Scientist: The target is an MpsC domain-containing protein from a sodium-translocating, membrane potential-generating system in Bacillota, possibly just one domain of it. The binder is a nanobody, and both chains are numbered sequentially.

Target: MTKERMNAIRIIDELIAYFFAQQITDINIDLDYGLSQTEISVQGPCKEEPADLDQLEDVLNSERQEELEEYYSSLLGENRNYHELNLLGALVDGADITFDNQQLSITVYRKRS

Starting nanobody: QVQLQESGGGLVQAGGSLRLSCAASGTFSSIIVMGWYRQAPGKERELVASITREDFTKYADSVKGRFTISRDNAKNTVYLQMNSLKPEDTAVYYCAVTARRSPGSHSSTNYWGQGTQVTVSS

Structure prediction before any mutation:
């Protein structure tokens, strides 16, 4: 399995974990694994807007660092803690977060190098 | 409110090219996505191409390799370069913009242009 496919799986894993933390279990996932970029969208019903969406969006739109990405990619089997947002920010290049009509939607993008 | 002004449609022979443009003006907080949809008579409106504020693009399978979406941030304008046009590309093309309802909000709304006719003759 290629590094880019492993990173896509890790991104989906972290996004689902975020949705579970918001007690959202009816989840839709759309993966567009293209030649030049990966786009992942996750949506689910959410009665109230999560309080941390500004922080999440800031982390996901922070410029990812190649050194940090390689560090997290090498941590196979290690215990993953309460800094999972930092892992996700290290793997994606941009995100759009919307909350409309009691629906939370997170779309993230990763460029191919 | 956002106003969308489309241009560039018309009649062209198969194999030809057209360039659509759409300028967004008015009062809005931030544009998340700009793009183009099309609707042929008797068919549902479909996404043709979109581009995010971070320049991530998406294309319908039927137009990949023939159409290119781009934007000019300074002008809040999106462009669709349509090459190798086919009769099945004949439709009304609509500019679409998704923007935040207010600063700091995660709520958004969609704005639509009036549409511009593209007709591709055989």
């Amino acid at each position: 399995m290629t590094k880019e496919r492993m990173n896509a799986i890790r991104i989906i894993d972290e996004l689902i974990a975020y949705f579970f933390a918001q007690q959202i279990t009816d989840i839709n996932i759309d993966l567009d694994y293209g030649l030049s970029q990966t786009e992942i969208s996750v949506q689910g019903p959410c009665k109230e807007e999560p309080a941390d969406l500004d922080q999440l969006e800031d982390v996901l739109n922070s410029e990812r660092q190649e050194e940090l990405e390689e560090y997290y990619s090498s941590l196979l089997g290690e215990n993953r803690n309460y800094h999972e947002l930092n892992l996700l920010g290290a793997l994606v290049d941009g995100a759009d977060i919307t909350f409309d009509n009691q629906q939370l939607s997170i779309t993230v993008y990763r460029k191919r190098s | 409110q956002v106003q969308l002004q489309e241009s560039g449609g018309g009649l062209v022979q198969a194999g030809g090219s057209l360039r659509l443009s759409c300028a967004a003006s008015g009062t809005f907080s931030s544009i998340i996505v700009m793009g183009w949809y099309r609707q042929a008579p008797g068919k549902e409106r479909e996404l043709v191409a979109s581009i995010t504020r971070e320049d991530f693009t998406k294309y319908a399978d039927s137009v990949k390799g023939r159409f290119t979406i781009s934007r000019d941030n300074a002008k809040n304008t999106v462009y669709l370069q349509m090459n190798s046009l086919k009769p099945e590309d004949t439709a009304v093309y609509y500019c679409a913009v998704t923007a935040r309802r207010s600063p700091g909000s995660h709520s958004s709304t969609n704005y639509w242009g009036q549409g511009t006719q593209v007709t591709v003759s055989s």

What is the site like?

Colleague: It is largely acidic, spanning target strands around Asp96, Asp100 and Tyr109 and a helix carrying Glu57. All structures and binding outcomes here are computed, and none has been measured.

Scientist: The first trial makes binder substitutions Phe56Leu and Ser108Gly. Phe56 rests against target Tyr109 and Lys111, and Ser108 hydrogen-bonds to target Asp100. What happens?

Colleague: Predicted binding drops sharply, with no reliable pose. Losing the ring or the hydroxyl could be responsible.

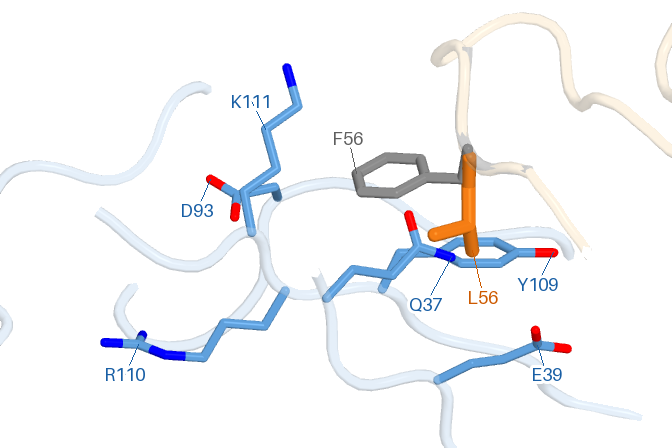
Phe56Leu overlaid on the earlier pose near target Tyr109 and Lys111, with the old side chain gray, the new orange and target residues blue. These views use one predicted model apiece and draw its polar contacts as dashes; only those that persist from model to model count as bonds in the text.

Scientist: And Thr57Ile with Arg100Lys? Thr57's backbone bonds to target Gln37, while Arg100 pairs with target Glu57 and bonds to the Ile97 backbone.

Colleague: The modelled interaction gets weaker, and its geometry is uncertain. Lysine keeps the charge but may not bridge both partners.

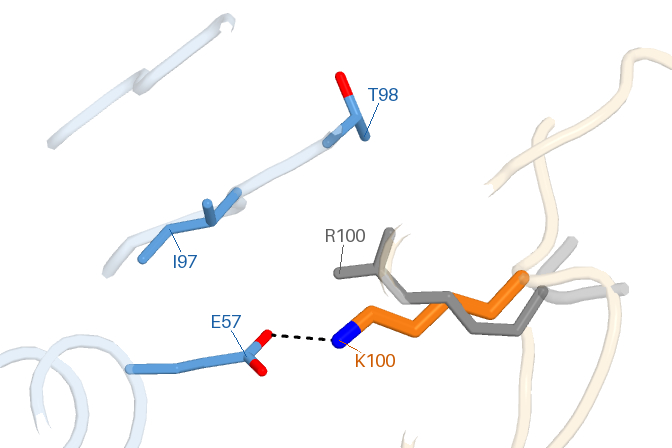
Arg100Lys near target Glu57 and Ile97.

Scientist: What about Arg53Ser and Ser107Arg? Arg53 forms salt bridges with target Glu57 and Asp96, and Ser107 bonds to target Asp100.

Colleague: They are expected to hurt badly. No dependable pose emerges, but an arginine added elsewhere apparently cannot replace those bridges.

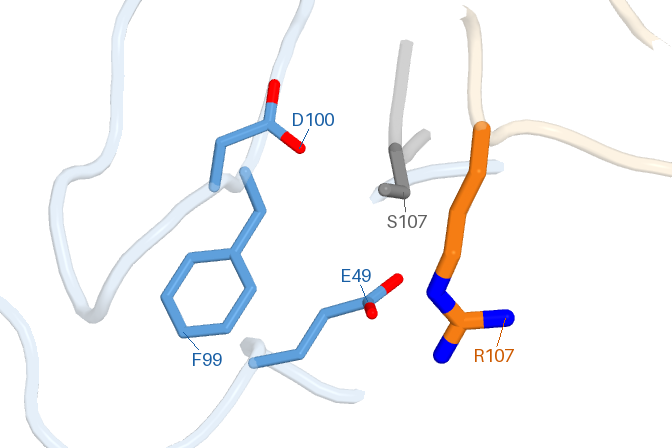
Ser107Arg overlaid near target Glu49, Phe99 and Asp100.

Scientist: Next are Ile32Arg and Phe56Arg. Ile32 lies against target Asp96, and Phe56 against target Tyr109 and Lys111.

Colleague: Predicted binding is greatly reduced, and placement is unclear. Even on an acidic target, positive charge seems a poor exchange for packing.

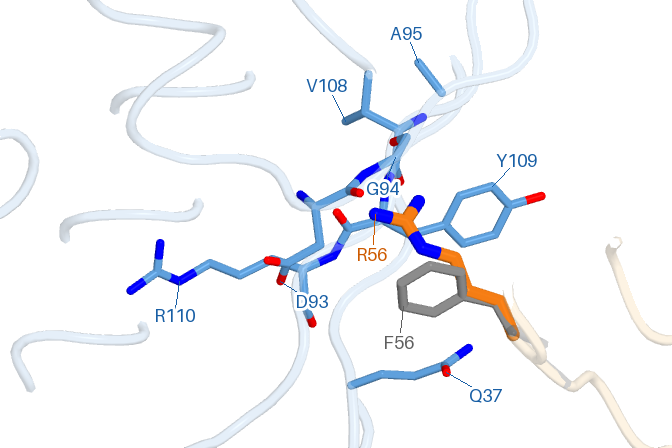
Phe56Arg overlaid near target Gln37, Asp93 and Tyr109.

Scientist: How do Ser107Met and Ser108His fare? Both serines hydrogen-bond to target Asp100.

Colleague: The modelled interaction weakens, without a trustworthy pose. Small hydroxyl side chains may suit that carboxylate better.

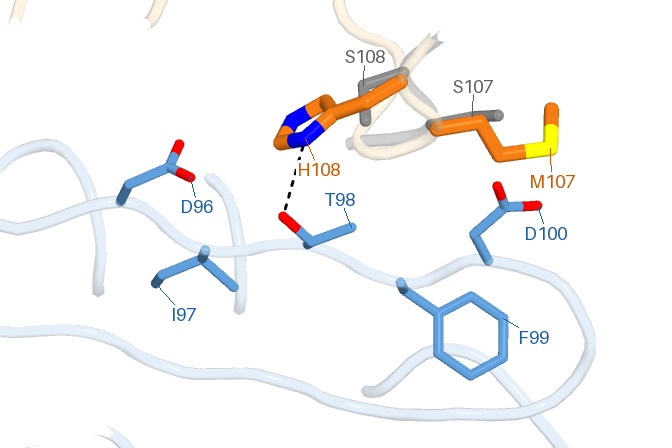
Ser107Met and Ser108His near target Thr98 and Asp100.

Scientist: Now Arg100Lys with His106Tyr? Arg100 engages target Glu57 and Ile97. His106 bonds to target Glu49, Glu57 and the Phe99 backbone, nestling against Leu53, Asp54, Ile97 and Thr98.

Colleague: Predicted binding falls steeply. With the pose unresolved, neither substitution can be singled out.

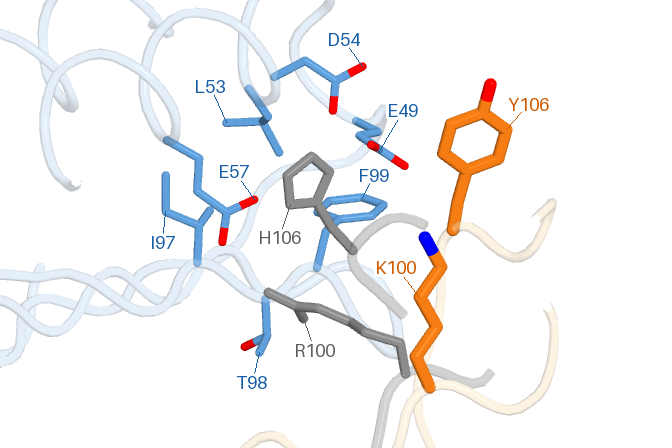
His106Tyr and Arg100Lys overlaid near target Leu53, Glu57 and Ile97.

Scientist: What of Phe56Tyr and Lys58Tyr? Phe56 contacts target Tyr109 and Lys111, and Lys58 pairs with target Glu39.

Colleague: The modelled interaction is much weaker and cannot be placed reliably. Tyrosine cannot form Lys58's salt bridge, which may matter.

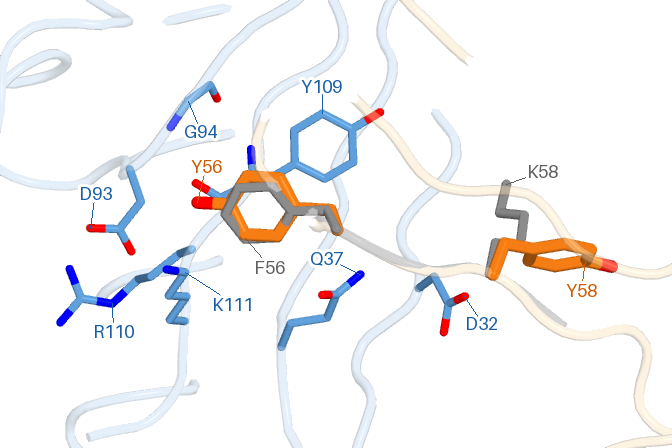
Phe56Tyr and Lys58Tyr overlaid near target Asp32, Tyr109 and Lys111.

Scientist: Then Glu54Gln and Ser108Thr. Glu54 has no stable target contact, and Ser108 bonds to target Asp100.

Colleague: Predicted binding is improved, making this the running best. Gln54 hydrogen-bonds to target Asn61, Asp96 and the Ala95 backbone, while Thr108 keeps the Asp100 bonds and touches target Thr98. The amide probably relieves charge repulsion and threonine's methyl adds packing, though their shares are unknown.

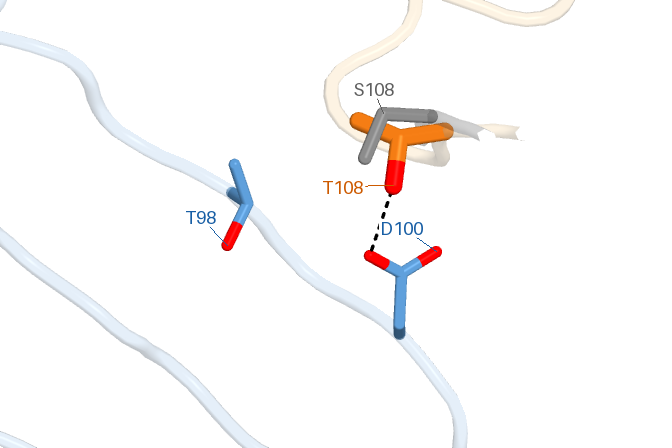
Ser108Thr beside target Thr98 and Asp100.

Scientist: On that design, what do Ile32Tyr and His106Tyr do? Ile32 touches target Asp96, and His106 sits between the target's helix and strand.

Colleague: They are expected to help, and both carry forward. Tyr32 adds packing and a hydrogen bond to target Ile97, at its backbone. Tyr106 bonds to target Asp54 and the Leu53 backbone, retaining the Phe99 backbone link. Larger rings plausibly fill the site better, so the earlier setback with His106Tyr may reflect Arg100Lys or the different background.

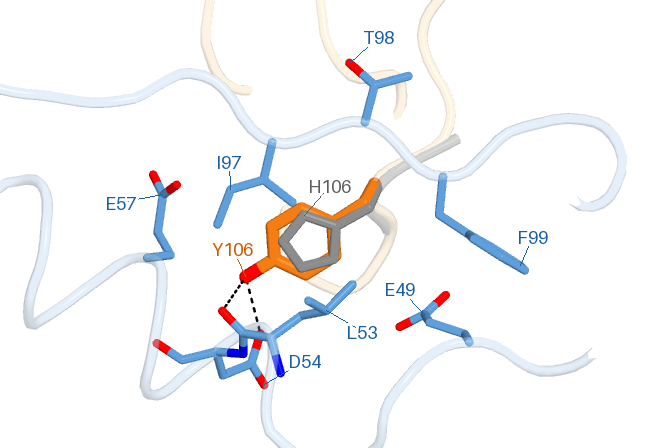
His106Tyr among target Leu53, Asp54, Glu57 and Phe99.

Scientist: And Arg53Lys with Thr108His? Arg53 holds target Glu57, Asp96 and the Ala95 backbone, while Thr108 contacts target Thr98 and Asp100.

Colleague: Predicted binding is strongly reduced. His108 preserves those contacts, but Lys53 holds none steadily. That suggests position 53 needs arginine's branched tip as well as its charge.

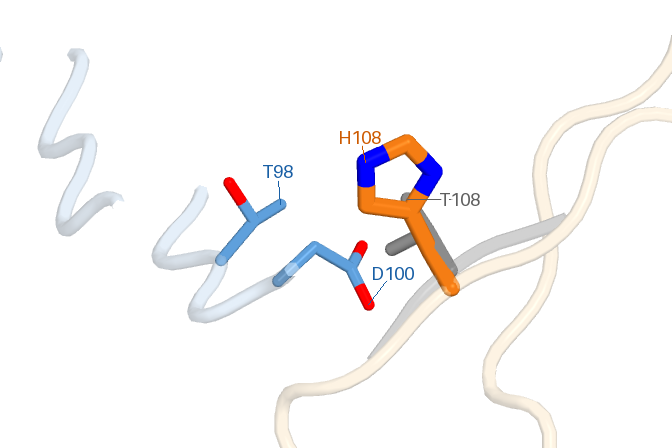
Thr108His beside target Thr98 and Asp100.

Scientist: How about Tyr32Trp and Lys58Arg? Tyr32 covers target Asp96 and Ile97, bonding to the latter's backbone, and Lys58 pairs with target Glu39.

Colleague: The modelled interaction gets far weaker. Arg58 gains a bridge to target Asp32, but Trp32 lacks the backbone bond, and binder Thr108 releases target Asp100. Tyrosine's hydroxyl may be worth more than extra bulk.

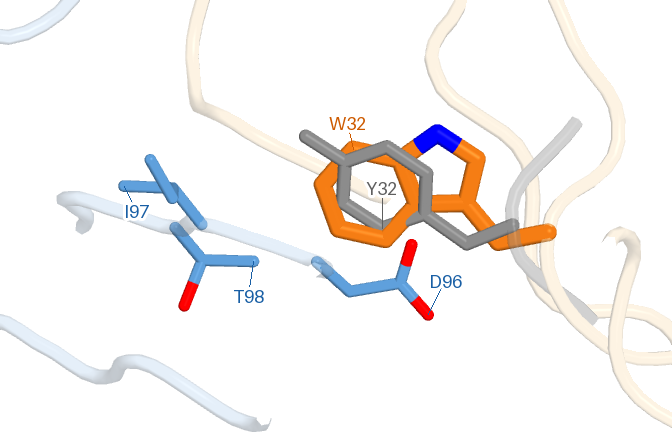
Tyr32Trp against target Asp96, Ile97 and Thr98.

Scientist: Next come Arg100Gly and Tyr106Asp. Arg100 pairs with target Glu57, and Tyr106 lies between target Leu53 and Ile97.

Colleague: Expect them to hurt severely, with no credible pose. They remove a salt bridge and a ring, and probably put negative charge among target carboxylates.

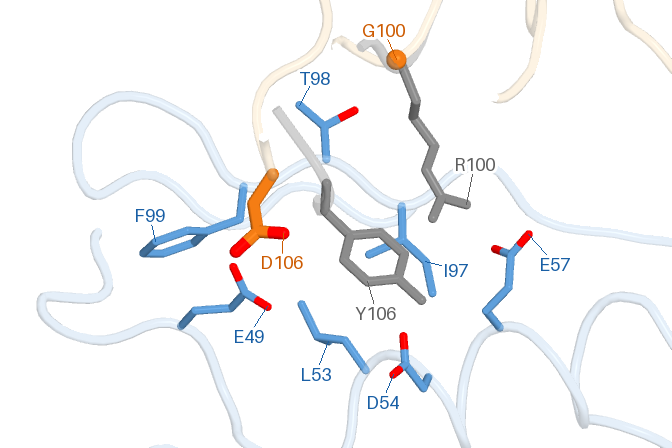
Tyr106Asp and Arg100Gly overlaid near target Asp54, Glu57 and Ile97.

Scientist: What follows from Tyr32Ile and Gln54Ala? Tyr32 contacts target Asp96 and Ile97, while Gln54 bonds to target Asp96 and leans on Gly94 and Tyr109.

Colleague: A large drop in predicted binding. Ile32 only grazes the target and Ala54 makes no lasting contact, so both positions seem to benefit from reach and hydrogen bonding.

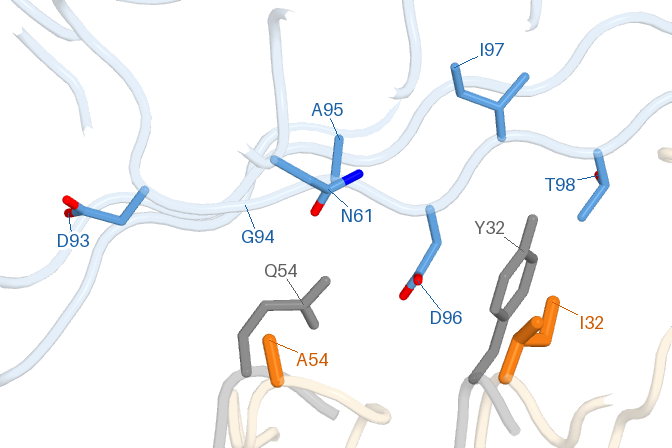
Tyr32Ile and Gln54Ala near target Gly94, Asp96 and Ile97.

Scientist: And Tyr32Lys with Phe56Ile? Tyr32 holds target Asp96 and Ile97, and Phe56 now touches target Gln37, Tyr109, Arg110 and Lys111.

Colleague: The modelled interaction weakens greatly, leaving the pose in doubt. Two flat packing surfaces disappear, a plausible cause.

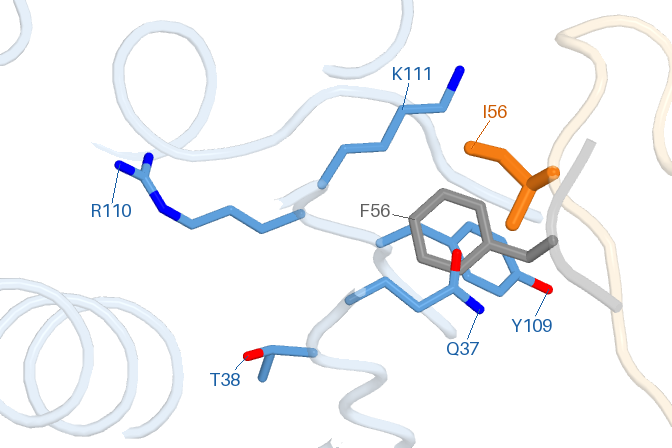
Phe56Ile near target Gln37, Tyr109 and Lys111.

Scientist: What about Phe56Trp and Tyr106Ile? Phe56 occupies that same patch, and Tyr106 contacts target Leu53, Asp54, Glu57 and Ile97 through Phe99.

Colleague: Predicted binding is much reduced, with no settled pose. Tryptophan may crowd its patch, or isoleucine may underfill its own.

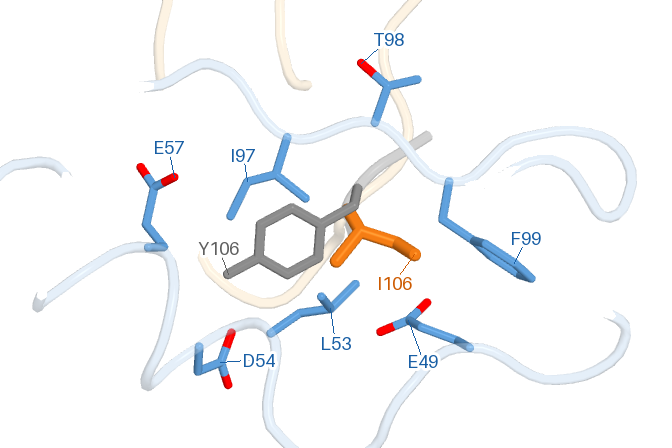
Tyr106Ile overlaid near target Leu53, Glu57 and Ile97.

Scientist: Suppose Phe56Trp accompanies Arg100Lys, changing the ring on target Tyr109 and the partner of target Glu57?

Colleague: This is expected to hurt heavily, and placement is again unreliable. Both substitutions look conservative, yet each has appeared only in weaker pairs, so blame stays unassigned.

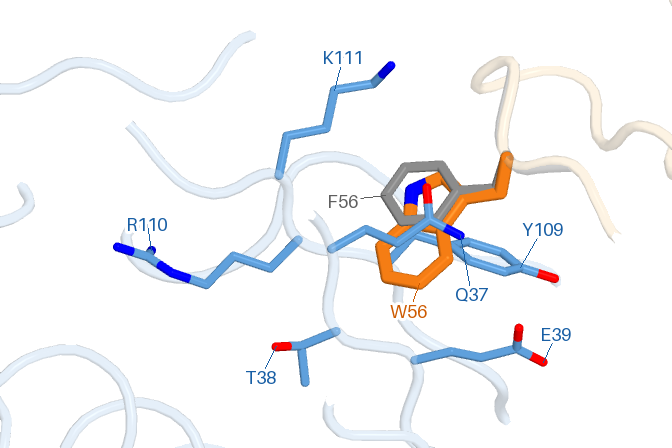
Phe56Trp overlaid near target Gln37, Tyr109 and Lys111.

Scientist: How do Val33Thr and Tyr106Trp fare? Val33 has no consistent target contact, and Tyr106 bonds to target Asp54 and the Leu53 and Phe99 backbones.

Colleague: The modelled interaction gets stronger, giving a new running best. Thr33 just brushes target Asp96. Trp106 spreads across target Glu49, Leu53, Asp54, Glu57 and Ile97 through Phe99, keeping the Phe99 backbone bond. Its broad ring may outweigh lost hydrogen bonds, including those from binder Ser107 and Thr108 to target Asp100, though it is not tested alone.

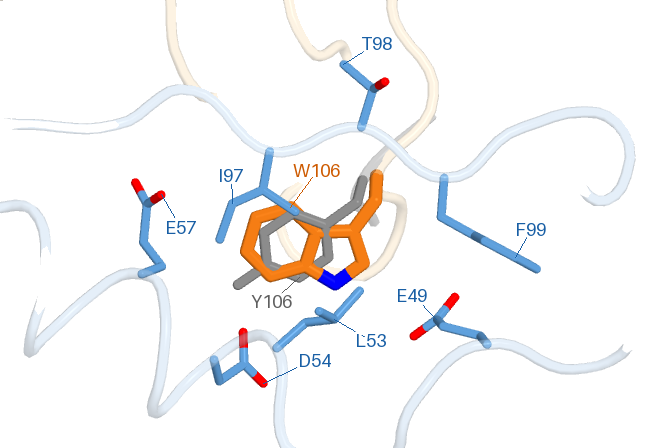
Tyr106Trp among target Glu49, Leu53, Glu57 and Phe99.

Scientist: And Lys58Arg with Trp106Lys? Lys58 pairs with target Glu39, and Trp106 fills that helix-strand groove.

Colleague: Predicted binding falls substantially. Arg58 bridges target Asp32 and Glu39, and Lys106 bridges target Asp54 and Glu57 but packs less widely. Extra salt bridges apparently cannot replace the ring, although Arg58 could also be costly.

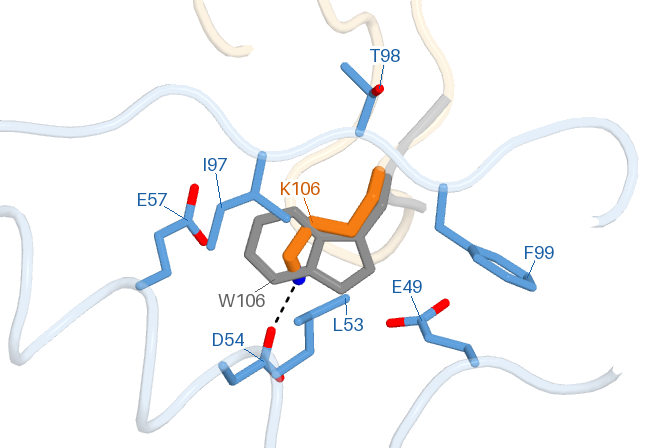
Trp106Lys near target Asp54, Glu57 and Phe99.

Scientist: Which design is best overall?

Colleague: The one carrying Ile32Tyr, Val33Thr, Glu54Gln, His106Trp and Ser108Thr. Its predicted binding is far better than the start's, with a confidently modelled interface.

Final nanobody: QVQLQESGGGLVQAGGSLRLSCAASGTFSSIYTMGWYRQAPGKERELVASITRQDFTKYADSVKGRFTISRDNAKNTVYLQMNSLKPEDTAVYYCAVTARRSPGSWSTTNYWGQGTQVTVSS

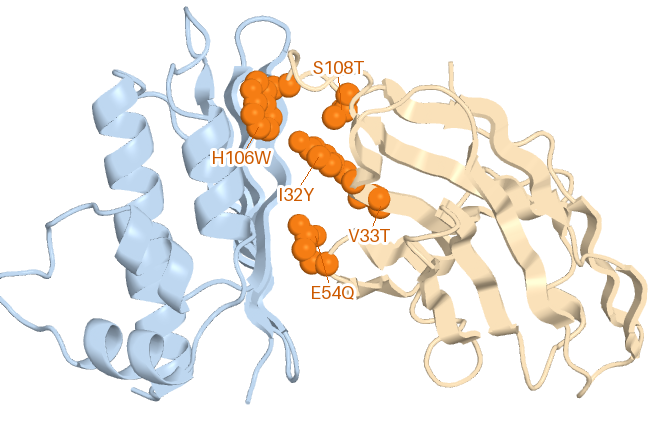
The final complex, with the target pale blue, the binder pale orange and side chains that differ from the start as orange spheres.

Scientist: So what does this target want from a binder?

Colleague: The predictions favor three aromatic anchors: Trp106 between the target's helix and strand, Tyr32 bonding to the target Ile97 backbone, and Phe56 against target Tyr109. Around them, they favor Arg53 bridging target Glu57 and Asp96, neutral Gln54 hydrogen-bonding nearby, and Lys58 facing target Glu39. Small hydroxyl residues at binder positions 107 and 108 look reasonable, as does keeping Arg100, though its salt bridge is not steady in the final model. Avoid acidic side chains facing the target's carboxylates, trading rings for charge, and assuming lysine and arginine are interchangeable. Because substitutions always come in pairs here, each individual preference remains an inference.